Designing a nanobody against ribonuclease VapC

A glutamate on a helix of the target, ribonuclease VapC from Sphingomonadales, stands out in a site rich in leucines and alanines. The structures here are computed models, so every effect on binding is a prediction and not a measurement.

Target: MTSIGPGRCCSVTDLRVAPRFLLDSNICIYLLEALSDRARHRAESCALGEVVTSAVVYAEVLRGVDPADGHAMRAMRAFFDLITPLPFDTTAAEAYQRLPFRRGRFDRLIGAHALALRLTVVTANVSDYADIPGLSVENWTQ

Starting nanobody: DVQLQESGGGLVQAGGSLRLSCAASGSLFDMWVVGWWRQAPGKEREFVARISVLRRIRLADSVKGRFTISIDSAENTLALQMNRLKPEDTAVYYCFAYRGQKYWGQGTQVTVSS

Co-folded model of the target and the binder:
């Protein structure tokens, strides 16, 4: 499966591993739809728990799913069991306050969340985050 | 572990139709991607059609307008309706599923004569 650890082939680690990477919506879609073998292999090289996402990303991805489609909902829950959506709390909101403003952009919330947690944002569009000081950004599709 | 089993292949004349089915031992519809690939003699395996968990359908350009992919949730099967078949559609057709791991069926032969 995706839980690889050292990578994953040798041992299983779960709740003890600290997060390092926060996936944005596009990367979640790339993994869900098998659109980038490079991103998948990179995610598989991480220990279970190292790769997380934001509740903001979870909300954004779920907008593409009919809630009455029970099968799709189960598949989505299975994905986000592996890539845990972390709650967007007031600490993240305070980080958001300090970001350069861009009207109507979820990337501002996602970047703030990663900053607050000291995580690296993983995205296919690094330019969306380039104006955020102190944020580490990676593109796993390249 | 998910096991995939194709059926419905066979010999058909050019212009004819065939319907392939893929049954799974686990839930096909809890997969992130399900679809069909094919391999003609002497060629590499090539993409034919897929449905994602977001219910986005993709078809290879060579089959657009002729092939239709669908899921039957009541029977837990993936189907490929193939219309206006051409000799170039002759291949082994493989059912494919993905949820972090890739799962392949054994393949079913489709032969289009004329």
């Amino acid at each position: 499966m995706t839980s690889i650890g050292p990578g994953r082939c040798c041992s299983v680690t779960d709740l003890r591993v600290a997060p390092r990477f926060l996936l944005d919506s596009n990367i979640c879609i790339y993994l869900l739809e098998a659109l980038s073998d490079r991103a998948r292999h990179r995610a598989e090289s991480c220990a279970l728990g190292e790769v997380v996402t934001s509740a903001v990303v979870y909300a954004e991805v779920l907008r593409g799913v009919d809630p009455a489609d029970g099968h799709a909902m189960r598949a989505m829950r299975a994905f986000f069991d592996l890539i845990t959506p972390l709650p967007f709390d007031t600490t993240a909101a305070e980080a958001y306050q300090r970001l350069p403003f861009r009207r109507g952009r979820f990337d501002r919330l996602i970047g703030a969340h990663a900053l607050a947690l000291r995580l690296t944002v993983v995205t296919a569009n690094v330019s969306d985050y380039a104006d955020i000081p102190g944020l580490s950004v990676e593109n796993w599709t390249q | 572990d998910v096991q995939l089993q194709e059926s419905g292949g066979g010999l058909v004349q050019a212009g004819g139709s065939l319907r392939l089915s893929c049954a799974a031992s686990g839930s096909l519809f809890d997969m992130w991607v399900v679809g069909w690939w094919r391999q003609a003699p002497g060629k590499e395996r090539e993409f034919v059609a897929r449905i994602s968990v977001l219910r986005r359908i993709r078809l290879a350009d060579s089959v657009k307008g002729r092939f239709t992919i669908s899921i039957d949730s009541a029977e837990n099967t993936l189907a490929l309706q193939m219309n206006r078949l051409k000799p170039e559609d002759t291949a082994v057709y493989y059912c494919f599923a993905y949820r972090g791991q890739k799962y392949w069926g054994q393949g079913t032969q489709v032969t289009v004569s004329s």

Residues are numbered sequentially along each chain, not by an antibody scheme. Each variant is built on the baseline, the best design so far, and compared with it.

Q: What happens with lysine in place of the binder's Phe29 and isoleucine in place of Val33, both in CDR1?

A: The variant is predicted to bind much worse. In the baseline, Phe29 rests against the target's His71 and Val33 against the target's Glu33. The variant has no reliable pose, so neither the added charge nor the larger branched side chain can be singled out.

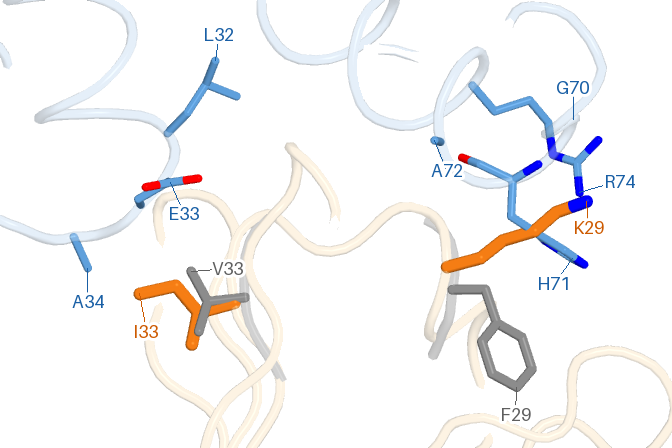
Lysine at 29 and isoleucine at 33, overlaid on the baseline pose near target His71 and Glu33, with old side chains gray, new ones orange and target residues blue. Throughout, dashed lines are the polar contacts of just the one model drawn; a bond that most other predictions lack is treated as absent in the text.

Q: How does glutamate fare in place of Lys102, in the binder's CDR3?

A: Predicted affinity is lower. Lys102 forms a salt bridge with the target's Asp37 but lies near the like-charged Arg40. Glutamate pairs with Arg40 instead, while the binder's Tyr98 loses its hydrogen bond to the backbone of target Leu31. The new pairing apparently does not repay those losses.

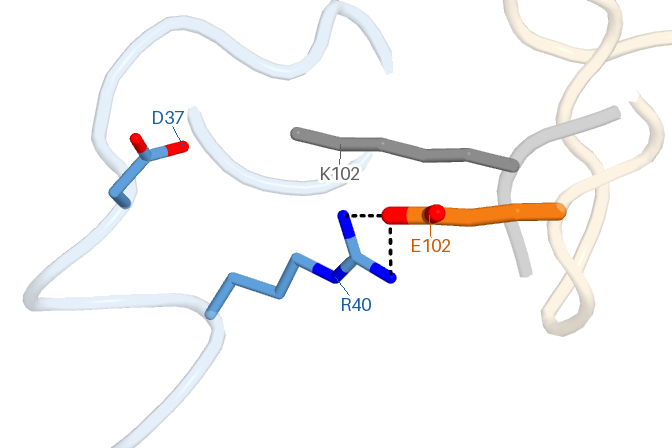
Glutamate in place of Lys102, with target Asp37 and Arg40.

Q: What does glutamine do in place of Leu54, in the binder's CDR2?

A: It is expected to reduce affinity sharply. Leu54 packs against the target's Gly64 and Met76, and with glutamine the model finds no dependable pose. This patch probably suits a nonpolar side chain, since burying an amide without hydrogen-bond partners is costly.

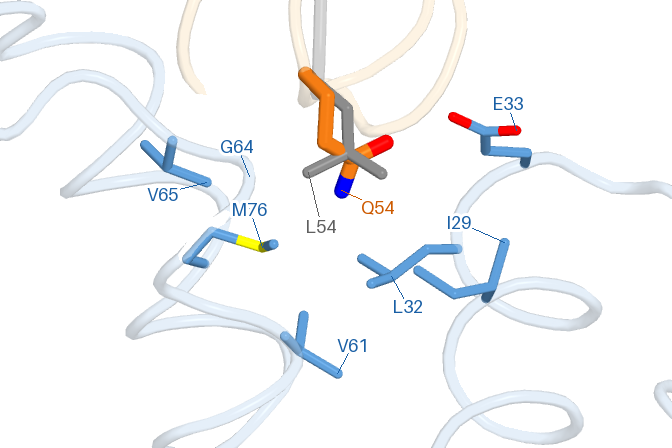
Glutamine in place of Leu54, overlaid on the baseline pose near target Gly64 and Met76.

Q: Suppose the binder has phenylalanine in place of Trp32 (CDR1) and arginine in place of Tyr98 (CDR3). What follows?

A: The pair is predicted to diminish binding greatly. Trp32 lies against the target's Leu32, Ala75, Phe79 and Leu82 and hydrogen-bonds to the Ala75 backbone. Tyr98 bonds to the Leu31 backbone and packs against Ala34 and Arg40. Phenylalanine lacks the indole NH, and arginine could repel Arg40, but with no credible pose either cause is conjecture.

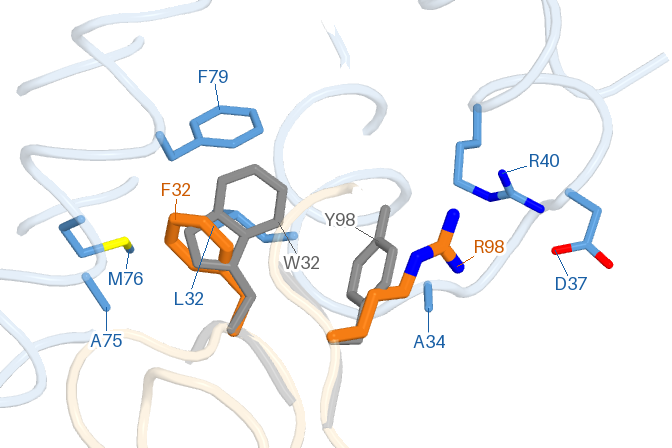
Phenylalanine at 32 and arginine at 98, overlaid on the baseline pose near target Leu32, Ala75, Phe79 and Arg40.

Q: And with glycine in place of the binder's Trp32 and phenylalanine in place of Leu54?

A: Predicted affinity is far lower, and the placement is uncertain. Glycine removes the ring that covers the target's Leu32 and Phe79, while phenylalanine may crowd Gly64 and Met76. Their separate effects are unknown.

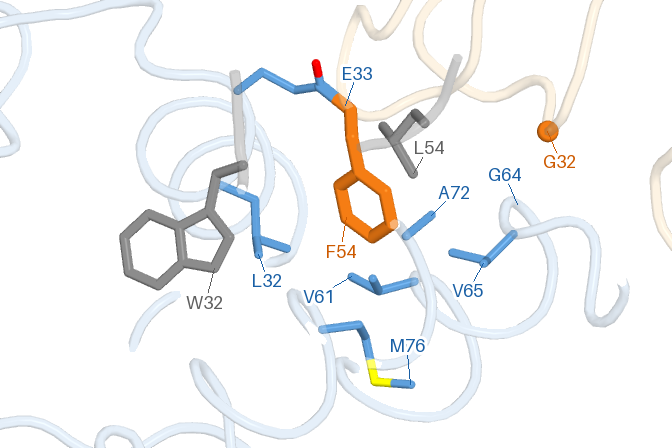
Glycine at 32 and phenylalanine at 54, with target Leu32, Gly64 and Met76.

Q: What comes of isoleucine in place of Leu28 and glycine in place of Phe29, in the binder's CDR1?

A: This variant is predicted to bind better, and it becomes the baseline. Position 28 has no persistent target contact either way, and Gly29 only grazes the target's His71 and Ala72. However, the binder's Ser27 now hydrogen-bonds to His71 and Asp30 packs against it, although Val53 loses contact with target Ala75. The loop may settle closer to His71, but neither substitution can be credited alone.

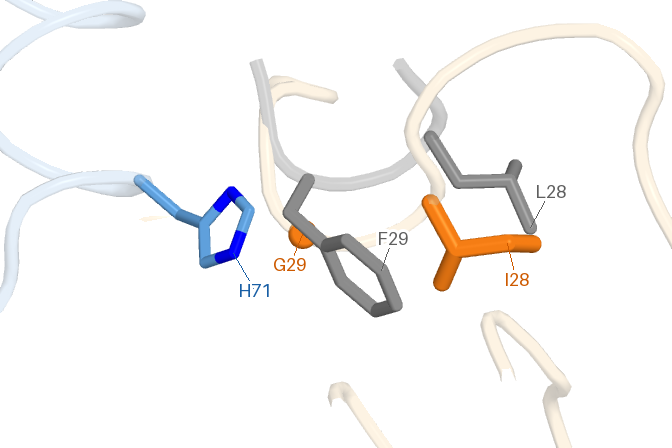
Isoleucine at 28 and glycine at 29, with target His71.

Q: What is the effect of glutamine in place of Arg99, in the binder's CDR3?

A: It is expected to enhance affinity and is carried forward into the baseline. Arg99 only brushes the target's Ala78, and glutamine makes no lasting contact. The binder's Val53 regains its packing against Ala75, which suggests an indirect effect, though the contacts leave the cause unclear.

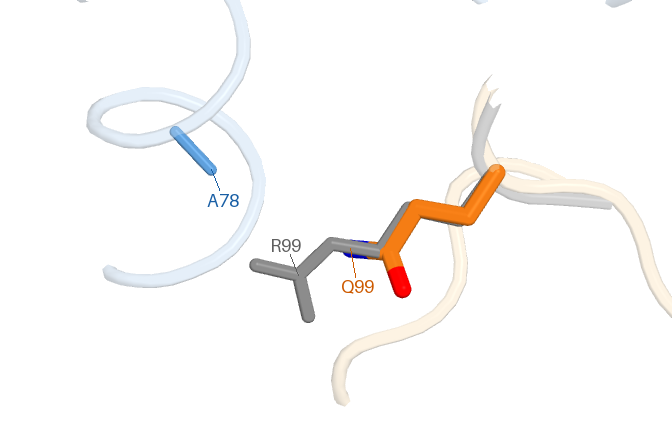
Glutamine in place of Arg99, with target Ala78.

Q: How does threonine compare in place of the binder's Arg58, in CDR2?

A: Predicted affinity is about the same, so the baseline keeps arginine. Arg58 skims the target's Glu33 and Leu35, while threonine has no regular contact. That light touch seems to contribute little.

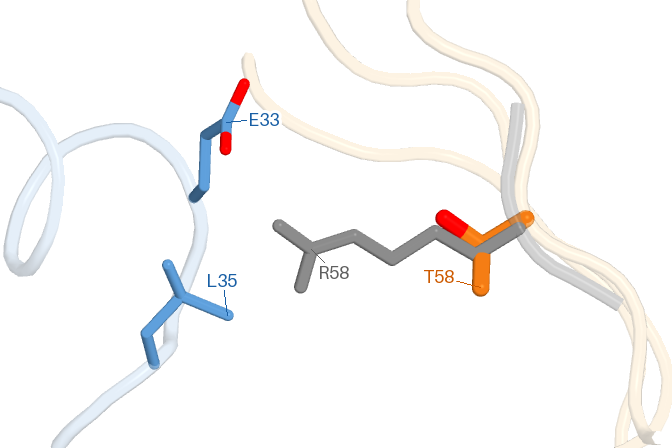
Threonine in place of Arg58, with target Glu33 and Leu35.

Q: What happens with glycine in place of the binder's Tyr98?

A: The substitution is predicted to diminish binding severely. Tyr98 now packs against the target's Leu31 as well as Ala34 and Arg40, and bonds to the Leu31 backbone. Glycine yields no trustworthy pose, probably because it removes that surface and may also loosen CDR3.

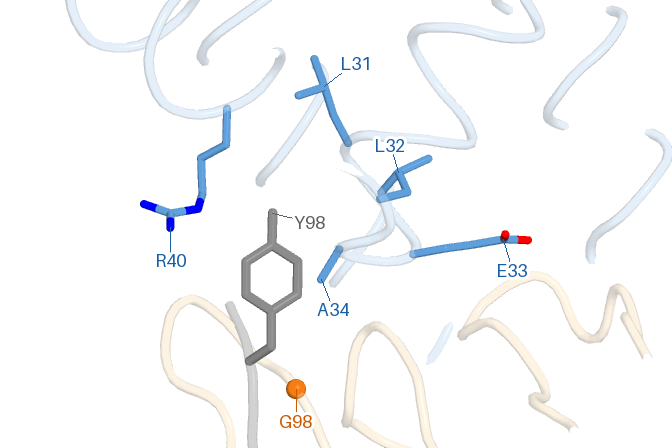
Glycine in place of Tyr98, with target Leu31, Ala34 and Arg40.

Q: What about aspartate in place of Ser52 and asparagine in place of Arg56, in the binder's CDR2?

A: Together they are expected to reduce affinity greatly. Ser52 hydrogen-bonds to and packs against the target's Glu33, while Arg56 lightly touches Ile29 and Glu33. Adding a negative charge and removing a positive one beside a glutamate plausibly causes repulsion, but there is no firm pose to confirm this or separate the substitutions.

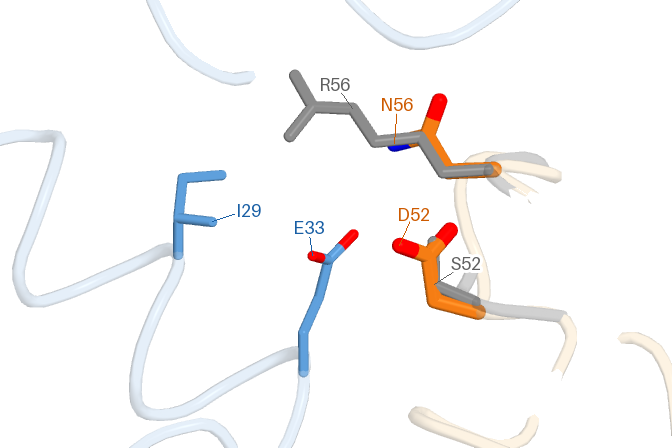
Aspartate at 52 and asparagine at 56, overlaid on the baseline pose near target Ile29 and Glu33.

Q: How does the binder fare with phenylalanine in place of Ser52?

A: It is predicted to bind far worse. The ring packs against the target's Glu33 and Leu35 but cannot make serine's hydrogen bond, and the binder's Arg50 loses its bond to the Glu33 backbone. A small donor seems to fit here better than a bulky side chain.

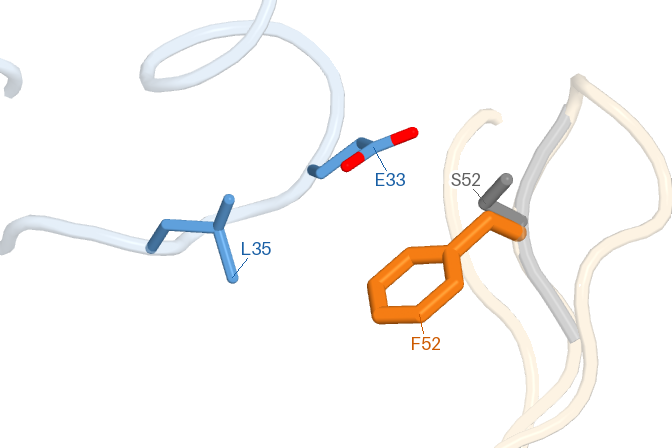
Phenylalanine in place of Ser52, with target Glu33 and Leu35.

Q: What results from tyrosine in place of the binder's Arg58 and valine in place of Gly100, in CDR3?

A: Predicted affinity is lower. Tyr58 turns a glancing contact with the target's Glu33 and Leu35 into packing and adds a hydrogen bond to Glu33. Gly100 grazes Arg40 and Glu44, whereas valine grazes Glu44 and Leu82. The binder's Val53 also gains contact with target Leu32. These contacts do not explain the decline, and neither substitution is isolated.

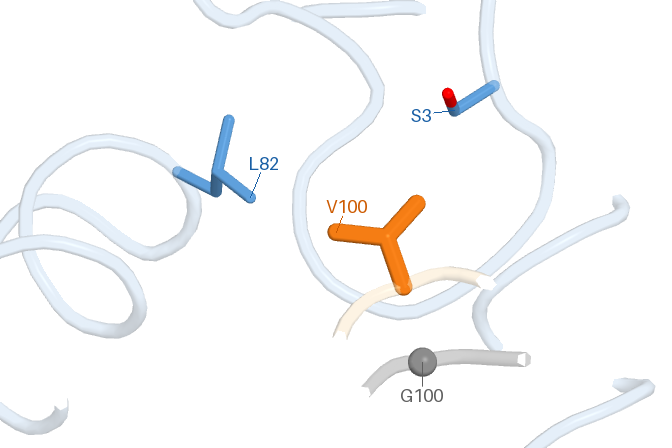
Valine in place of Gly100, with target Ser3 and Leu82.

Q: What do leucine in place of the binder's Trp32 and tyrosine in place of Ser52 do?

A: The variant is predicted to bind much worse and has no settled pose. Leucine cannot make tryptophan's hydrogen bond to the target's Ala75 backbone, and tyrosine may be too large for serine's spot beside Glu33. Either or both could be responsible.

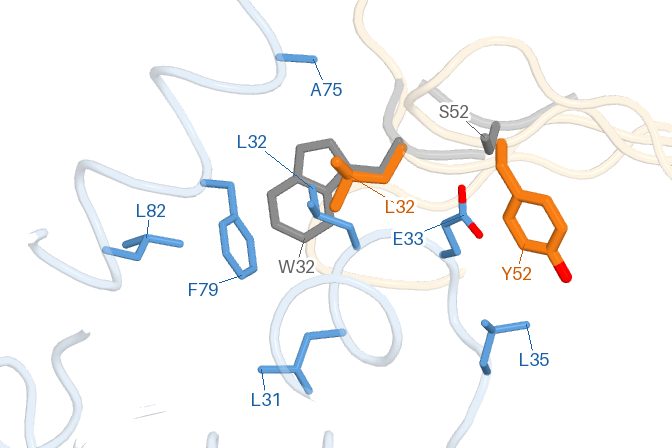
Leucine at 32 and tyrosine at 52, overlaid on the baseline pose near target Glu33, Ala75 and Phe79.

Q: How does threonine serve in place of the binder's Tyr98?

A: It is expected to reduce affinity, though less than glycine does. Tyrosine's contacts with the target's Leu31, Ala34 and Arg40 disappear, and no steady ones replace them. Threonine has a hydroxyl too, but probably lacks the reach.

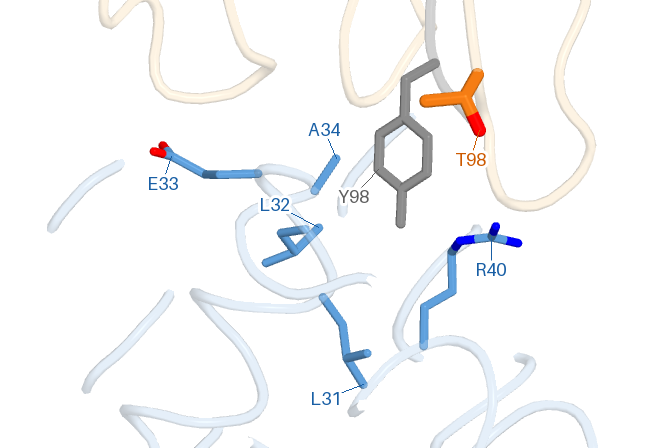
Threonine in place of Tyr98, with target Leu31, Ala34 and Arg40.

Q: What does methionine do in place of the binder's Trp32?

A: Predicted affinity is far lower. Methionine keeps contact with the target's Leu32 but loses Phe79 and Ala75, including the backbone hydrogen bond. The binder's Val53 leaves target Ala72 and Met76, and Leu54 trades Gly64 for Glu33, while Tyr98 gains a hydrogen bond to Arg40. The broad indole seems to position CDR2 as well as making its own contacts.

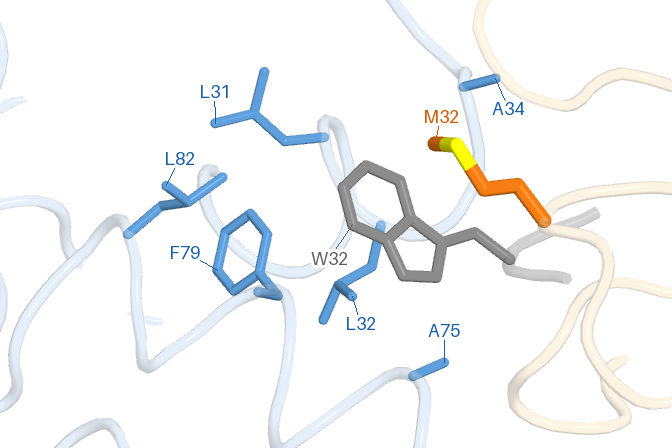
Methionine in place of Trp32, with target Leu32, Ala75 and Phe79.

The best design overall has isoleucine in place of Leu28, glycine in place of Phe29 and glutamine in place of Arg99. It is predicted to bind far better than the starting nanobody, with moderate confidence in the modelled interface.

Final nanobody: DVQLQESGGGLVQAGGSLRLSCAASGSIGDMWVVGWWRQAPGKEREFVARISVLRRIRLADSVKGRFTISIDSAENTLALQMNRLKPEDTAVYYCFAYQGQKYWGQGTQVTVSS

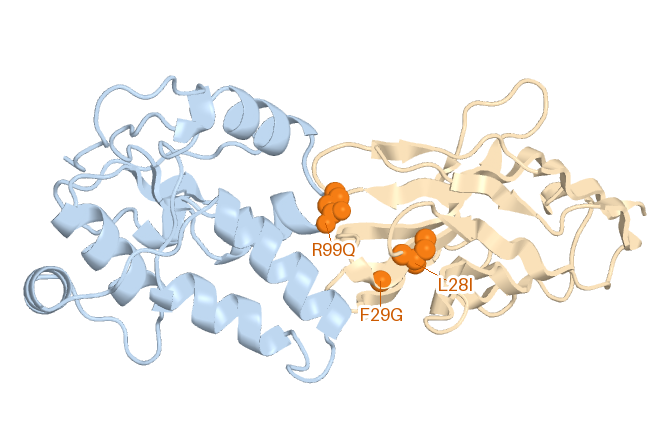
The final complex, with the target pale blue, the binder pale orange and side chains that differ from the start as orange spheres.

Against this target, the predictions favor tryptophan at binder position 32, covering the target's Leu32, Ala75 and Phe79, and tyrosine at 98, reaching Leu31, Ala34 and Arg40. They favor nonpolar leucine at 54 against Gly64 and Met76, a small hydrogen-bond donor at 52 for Glu33, and lysine over glutamate at 102 beside Asp37. The gains come at the edges, from isoleucine and glycine together at 28 and 29 and from glutamine at 99.

In the final model, the binder's Ser27 and Asp30 hold target His71, Asp30 pairs with Arg74, Arg55 pairs with Asp69, Arg50 bonds to the Glu33 backbone, and Val53 packs against Ala72, Ala75 and Met76, though no variant substitutes these binder residues. The predictions argue against smaller side chains at 32 or 98, a polar one at 54, and bulk, or possibly negative charge, at 52.